Client: The target is CRISPR-associated endoribonuclease Cas2 1 from Nitrosomonas europaea.

Target sequence: MPADHFLKRQAMSDFIICYDITDPRRLGRLYRYLIKRAVPLQYSVFLFRGDDRQLERCIQDAIELIDEKQDDLRVYPLPGRGLKARIGRPTLPEGIQWSGLPAKW

Starting minibinder: DEEREYLESALEFLAKQLTKSARYFRRRRRAGKPPSPKAVASFEILKELYELFKEVLEEMEEQ

Folding the sequences together gives this model.
Amino acid sequence: MPADHFLKRQAMSDFIICYDITDPRRLGRLYRYLIKRAVPLQYSVFLFRGDDRQLERCIQDAIELIDEKQDDLRVYPLPGRGLKARIGRPTLPEGIQWSGLPAKW
Amino acid sequence: DEEREYLESALEFLAKQLTKSARYFRRRRRAGKPPSPKAVASFEILKELYELFKEVLEEMEEQ
């Protein structure tokens, strides 16, 4: 069986994009870019759902909007089991707070 | 390994953000004013993410 066939069924994943941008103008540009393609968990933390190619494009575009010497941009895979257990379903963002509770996962 | 390193990186970043929130909450308390609801919600989200990554790292260490 071709490995490519199985990978297609598992292409979409969740990632946390988070950042600490020191300049307000760069911060605003990055925020406006990300709000169009990801879901804000809070002002500088986004949930991105996509395959690896989509994520890579998003990261490349984001890198062009920041100053790598002054800014901190990080991307982390979200452990799938943990967030699902805590929030039940995607909770983003009806309100600022979801009902997910700290628990041992 | 690489997975441990990324989890430690995430915890470091989230701890930094949680510390900034704690400083904000202390300033509001000293001013006798409540923190904004948005700041509270953001702190809780950051805390939940921090605890998630921490639990995953701890499970790796326990096998």

Consultant: All structures and binding outcomes here are computed predictions, not laboratory measurements.

Client: Say what the binder mutation L52→Q, in helix 2, does to the interaction.

Consultant: The starting design has no reliable placement on the target, so L52 has no assignable partners. The mutation loosens the predicted interaction. This mutant cannot be placed reliably either, leaving the cost of the polar side chain unexplained. The start remains the current lead.

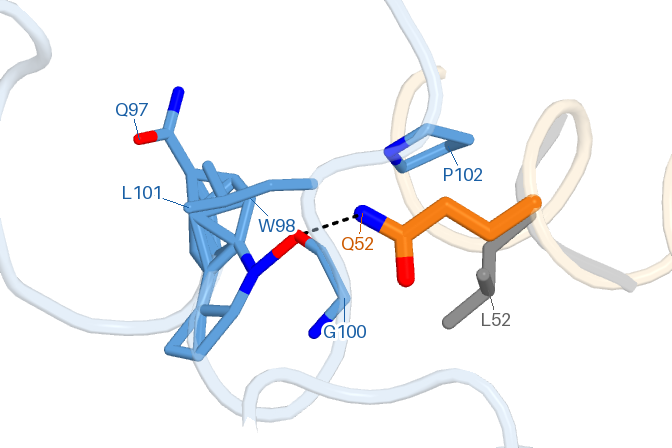
L52→Q near target W98, L101 and P102, with the old side chain gray and overlaid on the new pose, the new one orange and target residues blue. These views use one predicted model apiece and draw its polar contacts as dashes; only those that persist from model to model count as bonds in the text.

Client: Does E51→I, next door, sacrifice binding strength?

Consultant: The partners of binder E51 are equally uncertain. Yes, predicted strength is sacrificed. Trading the charge for a hydrocarbon yields no dependable pose to interpret, and the mutation is dropped.

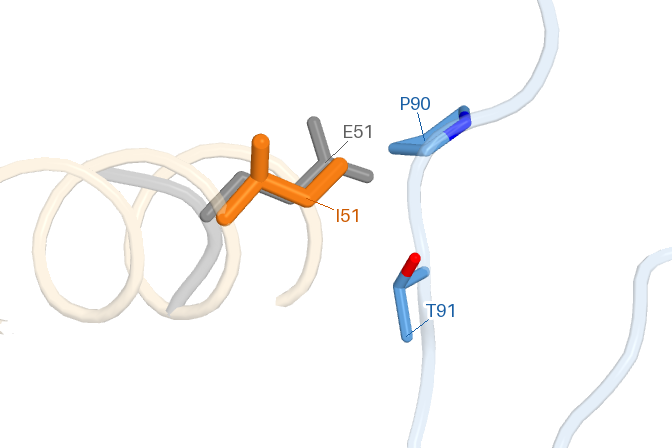
E51→I with target P90 and T91.

Client: Would a mutant with S9→D and F13→T in helix 1, plus K38→E and E51→Q in helix 2, bind better or worse than the current lead?

Consultant: None of the old residues has trustworthy contacts. The prediction is better, and this becomes the current lead. Binder D9 forms a salt bridge with target R74, and both packs against and hydrogen-bonds to target Y76. Binder T13 also hydrogen-bonds to that tyrosine, resting against it and target C18. Binder E38 and Q51 find no lasting partner. The polar pair on helix 1 plausibly anchors the pose, though no single mutation can take the credit.

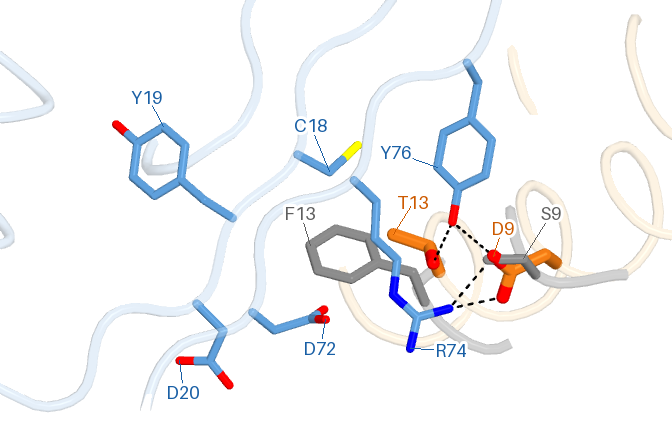
S9→D and F13→T with target C18, R74 and Y76.

Client: Would Q17→A disrupt binding?

Consultant: Binder Q17, in helix 1, lies against target V45. No, predicted binding is greatly enhanced, and the mutation is kept. The alanine only grazes target Q42 and V45, but the binder repositions: its L14 meets target I16, and its S42 and L46 meet target L41. Binder S21 loses a hydrogen bond to target Q42, and binder F53 leaves target Y76. Removing the long polar side chain probably lets both helices settle onto the target's hydrophobic strand residues.

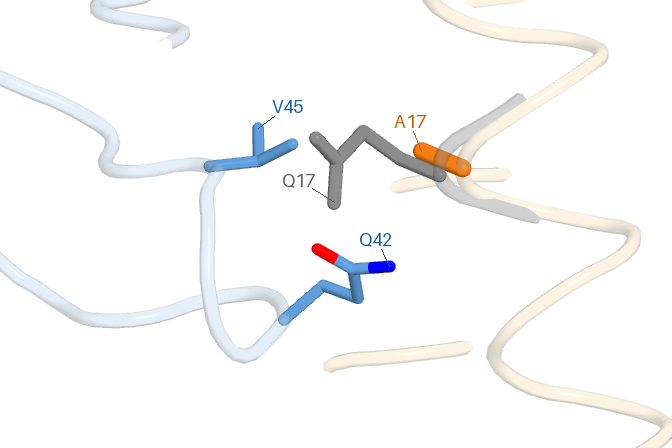
Q17→A with target Q42 and V45.

Client: What does A41→L do to the interaction?

Consultant: Binder A41, in helix 2, has no consistent contact. The modelled interaction tightens slightly, so the leucine carries forward. It reaches target W98, and covering some of that aromatic ring may explain the modest gain. Binder A17, K20 and S21 also engage target Q42.

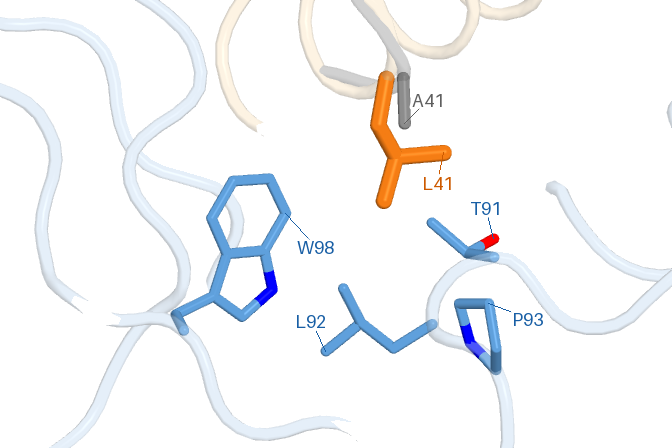
A41→L with target L92, P93 and W98.

Client: Do E3→Y and Y6→M, early in helix 1, sacrifice strength?

Consultant: Binder E3 has no regular partner, while binder Y6 packs against target Y76 and P77 and hydrogen-bonds to the proline's backbone. No, predicted strength improves, and both join the current lead. The methionine keeps the packing without the hydrogen bond, and the new tyrosine brushes target P79. These contacts do little to explain the gain or divide the credit.

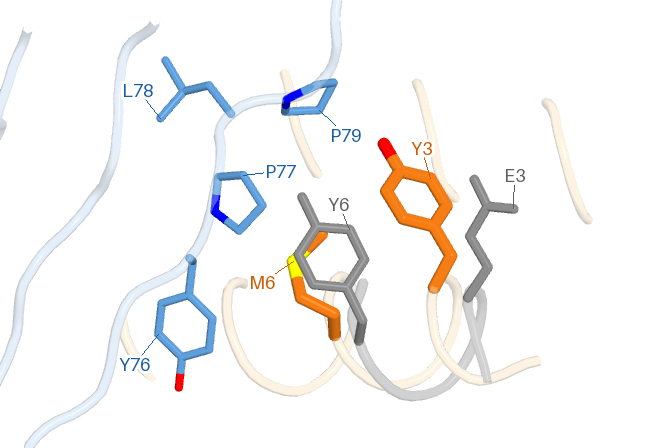
E3→Y and Y6→M with target Y76, P77 and P79.

Client: Would the reversal Y3→E alone bind better or worse?

Consultant: Binder Y3 has just that glancing contact with target P79. The mutant is predicted to bind worse, so the tyrosine stays. Glutamate holds nothing steadily and the pose moves, separating binder M6 from target P77 and breaking the salt bridge from binder E48 to target R86. Position 3 seems to matter more than its sparse contact suggests.

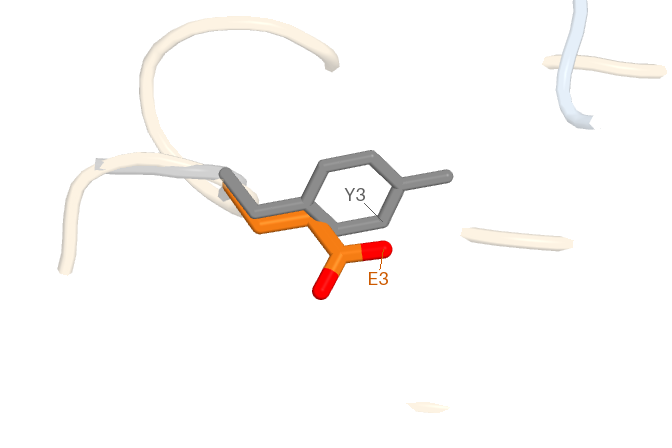
Y3→E, with no target residue near enough to draw.

Client: Would S21→T, S42→A, L49→V and E61→R together disrupt binding?

Consultant: In helix 1, binder S21 hydrogen-bonds to target Q42 and touches target W105. In helix 2, S42 hydrogen-bonds to the target's P40 backbone and touches its L41 and W98. Binder L49 sits against target I16, L78 and L83, and binder E61 has no stable contact.

No, predicted binding looks undisturbed, and the current lead stands. The new T21 and A42 keep the packing but lose the hydrogen bonds, V49 falls short of target L78, and binder R61 stays unengaged. The losses may be minor, or offset by gains such as a hydrogen bond from binder T13 to target R74.

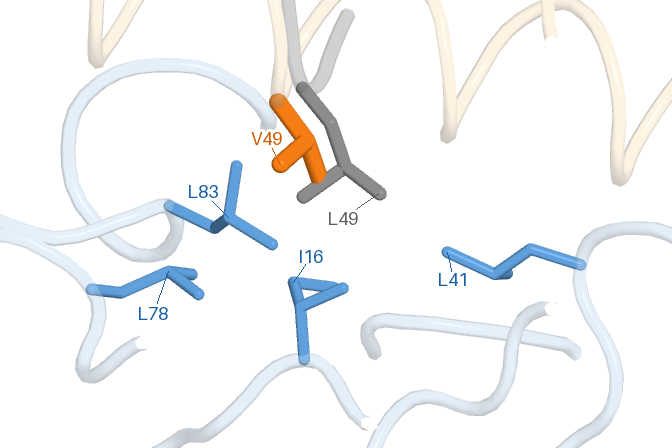
L49→V with target I16, L41, L78 and L83.

Client: Say what T13→N with L52→I does to the interaction.

Consultant: Binder T13 contacts target C18 and Y76, and binder L52 nestles among target L78, P79, R81, G82 and R86. The predicted interaction loosens sharply, and neither is kept. Asparagine still hydrogen-bonds to target Y76 but stops packing against it. Isoleucine trades target R81 and G82 for L83, the pose shifts, and binder E48 loses its salt bridge. Branching nearer the backbone may fit poorly at position 52, but this pair cannot separate the causes.

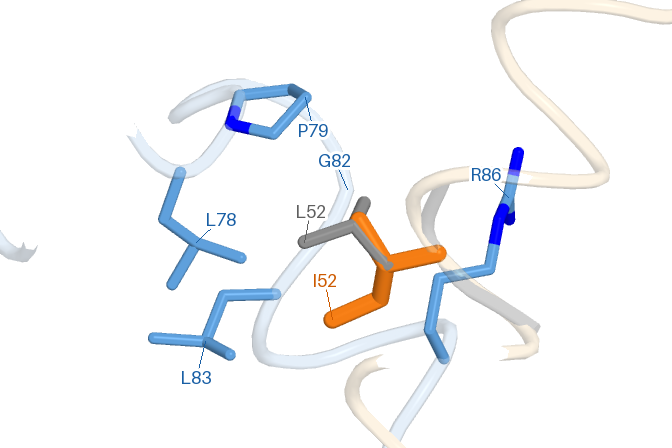
L52→I with target L78, P79, L83 and R86.

Client: Does S42→Y sacrifice binding strength?

Consultant: The serine bonds to the target's P40 backbone, beside its L41 and W98. No, computed strength is preserved, and the current lead is unchanged. The binder shifts, and the tyrosine spreads over target V39, P40, L41, P102 and W105. That broader packing may repay the lost hydrogen bond.

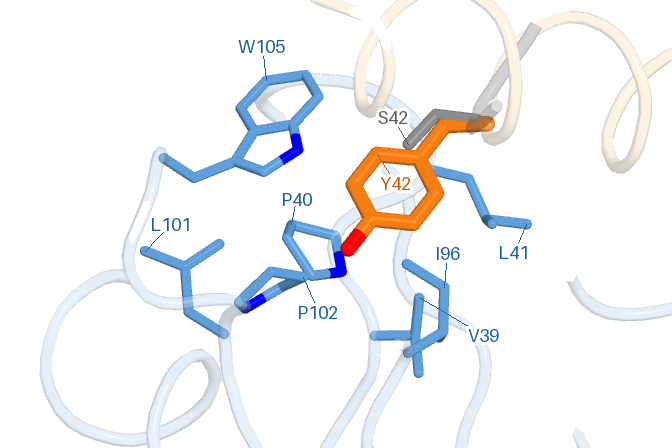
S42→Y with target V39, P40, L41, P102 and W105.

Client: Would S42→V bind better or worse than the current lead?

Consultant: It replaces the same serine by target P40, L41 and W98. The prediction is far worse, and the mutant is set aside. No reliable pose remains to show why. Since tyrosine is tolerated, size alone is an unlikely cause; valine's beta branching may crowd the interface or strain the helix.

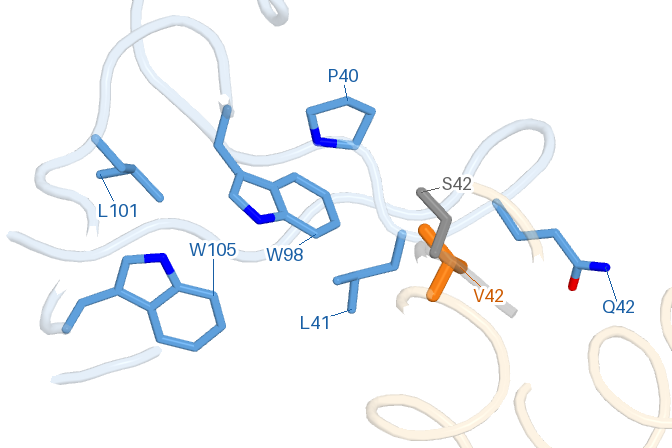
S42→V with target P40, L41 and W98.

Client: Would A17→V with S36→V disrupt binding?

Consultant: Binder A17 touches target Q42 and shares a backbone hydrogen bond with it, while S36, in the binder's loop, skims target G100. Yes, modelled binding is disrupted, so both are dropped. Binder V17 meets target Q42 and V45, and binder V36 meets target P102, but binder K20 loses target Q42. Bulk at position 17 may hold the helix off, as glutamine seems to, though the loop mutation could also be responsible.

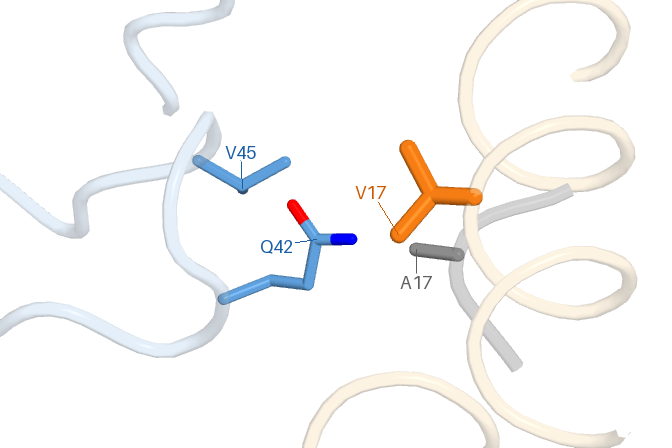
A17→V with target Q42 and V45.

Client: What does Q51→W do to the interaction?

Consultant: Binder Q51 leans on target R86. Nothing notable happens to predicted strength, and glutamine stays. Tryptophan hydrogen-bonds to the target's T91 backbone and packs against its L92 and P93. In the altered pose, binder A22 and F25 reach target W98, but binder D9 loses its salt bridge and its hydrogen bond to target Y76. One patch apparently gains what another loses.

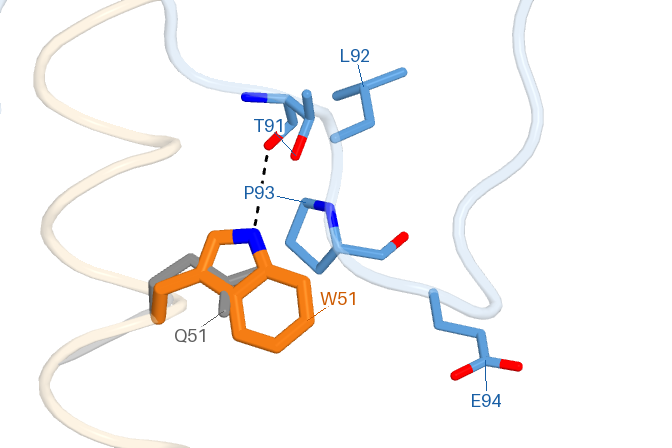
Q51→W with target T91, L92 and P93.

Client: Does pairing T13→N with L49→V sacrifice strength?

Consultant: The threonine lies against target C18 and Y76, and the leucine against target I16, L78 and L83. No, strength is expected to hold, though the current lead is not displaced. Asparagine keeps only the hydrogen bond to target Y76, and valine again loses target L78. Tolerance of T13→N here casts suspicion on L52→I in the earlier pair.

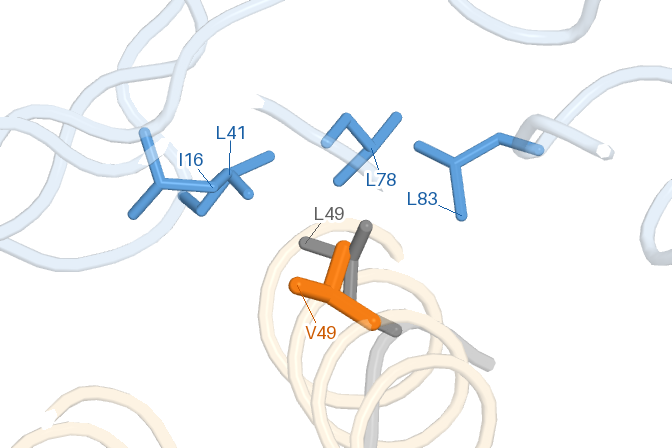
L49→V with target I16, L78 and L83.

Client: Would S42→A on its own bind better or worse?

Consultant: Again the serine's partners are target P40, L41 and W98. The prediction is slightly better, making this the current lead. Alanine keeps the packing on target L41 and W98 without the backbone hydrogen bond. That bond seems dispensable, and a small, helix-favoring methyl group may suit these nonpolar neighbors.

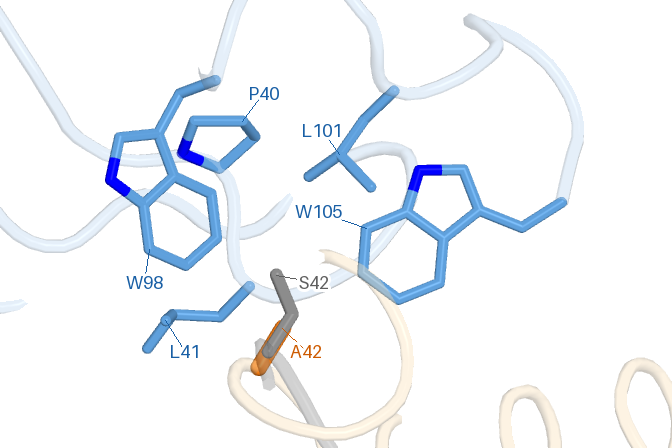
S42→A with target P40, L41 and W98.

Client: Would T13→H with L52→I disrupt binding?

Consultant: Binder T13 engages target C18 and Y76, and binder L52 fits between the target's L78 loop and R86. Yes, predicted binding is disrupted, and neither carries forward. Histidine keeps the threonine's partners and adds target R74, while isoleucine loses target L78 and R81 and gains L83. Both mutants containing L52→I fare worse, which suggests leucine's shape matters, although that mutation never appears alone.

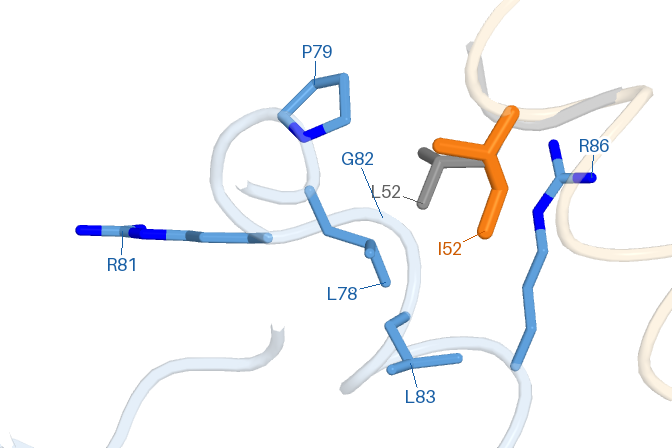
L52→I with target L78, P79, R81, L83 and R86.

Client: Which design comes out best overall?

Consultant: The one carrying E3→Y, Y6→M, S9→D, F13→T, Q17→A, K38→E, A41→L, S42→A and E51→Q. It is predicted to bind far better than the start, with a confidently modelled interface.

Final sequence: DEYREMLEDALETLAKALTKSARYFRRRRRAGKPPSPEAVLAFEILKELYQLFKEVLEEMEEQ

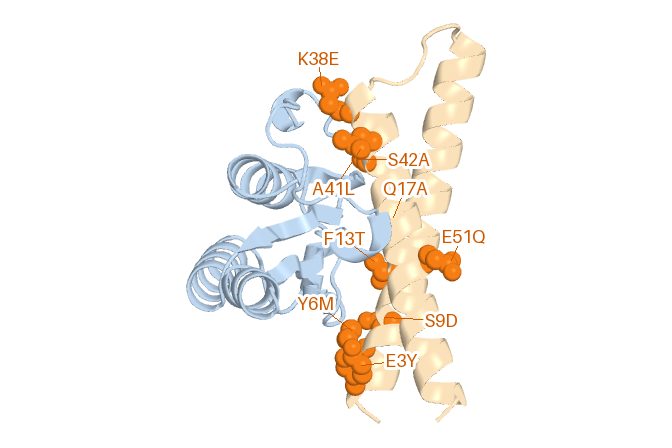
The final complex, with the target pale blue, the binder pale orange and side chains that differ from the start as orange spheres.

Client: What does this target want from a binder?

Consultant: On helix 1, the predictions favor an acid at position 9 for target R74, a compact hydrogen-bonding residue at 13 for target Y76, and a small alanine at 17 facing target Q42. Tyrosine is preferred to glutamate at 3, for unclear reasons.

On helix 2, they favor a hydrophobic face. Binder L41 and A42 cover target W98, binder I45 and L46 cover target L41, and binder L49, L52 and F53 fill the area around target I16, L78 and P79. Alongside, binder E48, E55 and E59 form salt bridges with the target's R81 and R86 patch, though no mutant probes those acids.

The predictions argue against valine at binder position 42, glutamine at 17 or 52 and, less certainly, valine at 17 and isoleucine at 52. Large aromatics at 42 or 51 rearrange the contacts without improving predicted binding.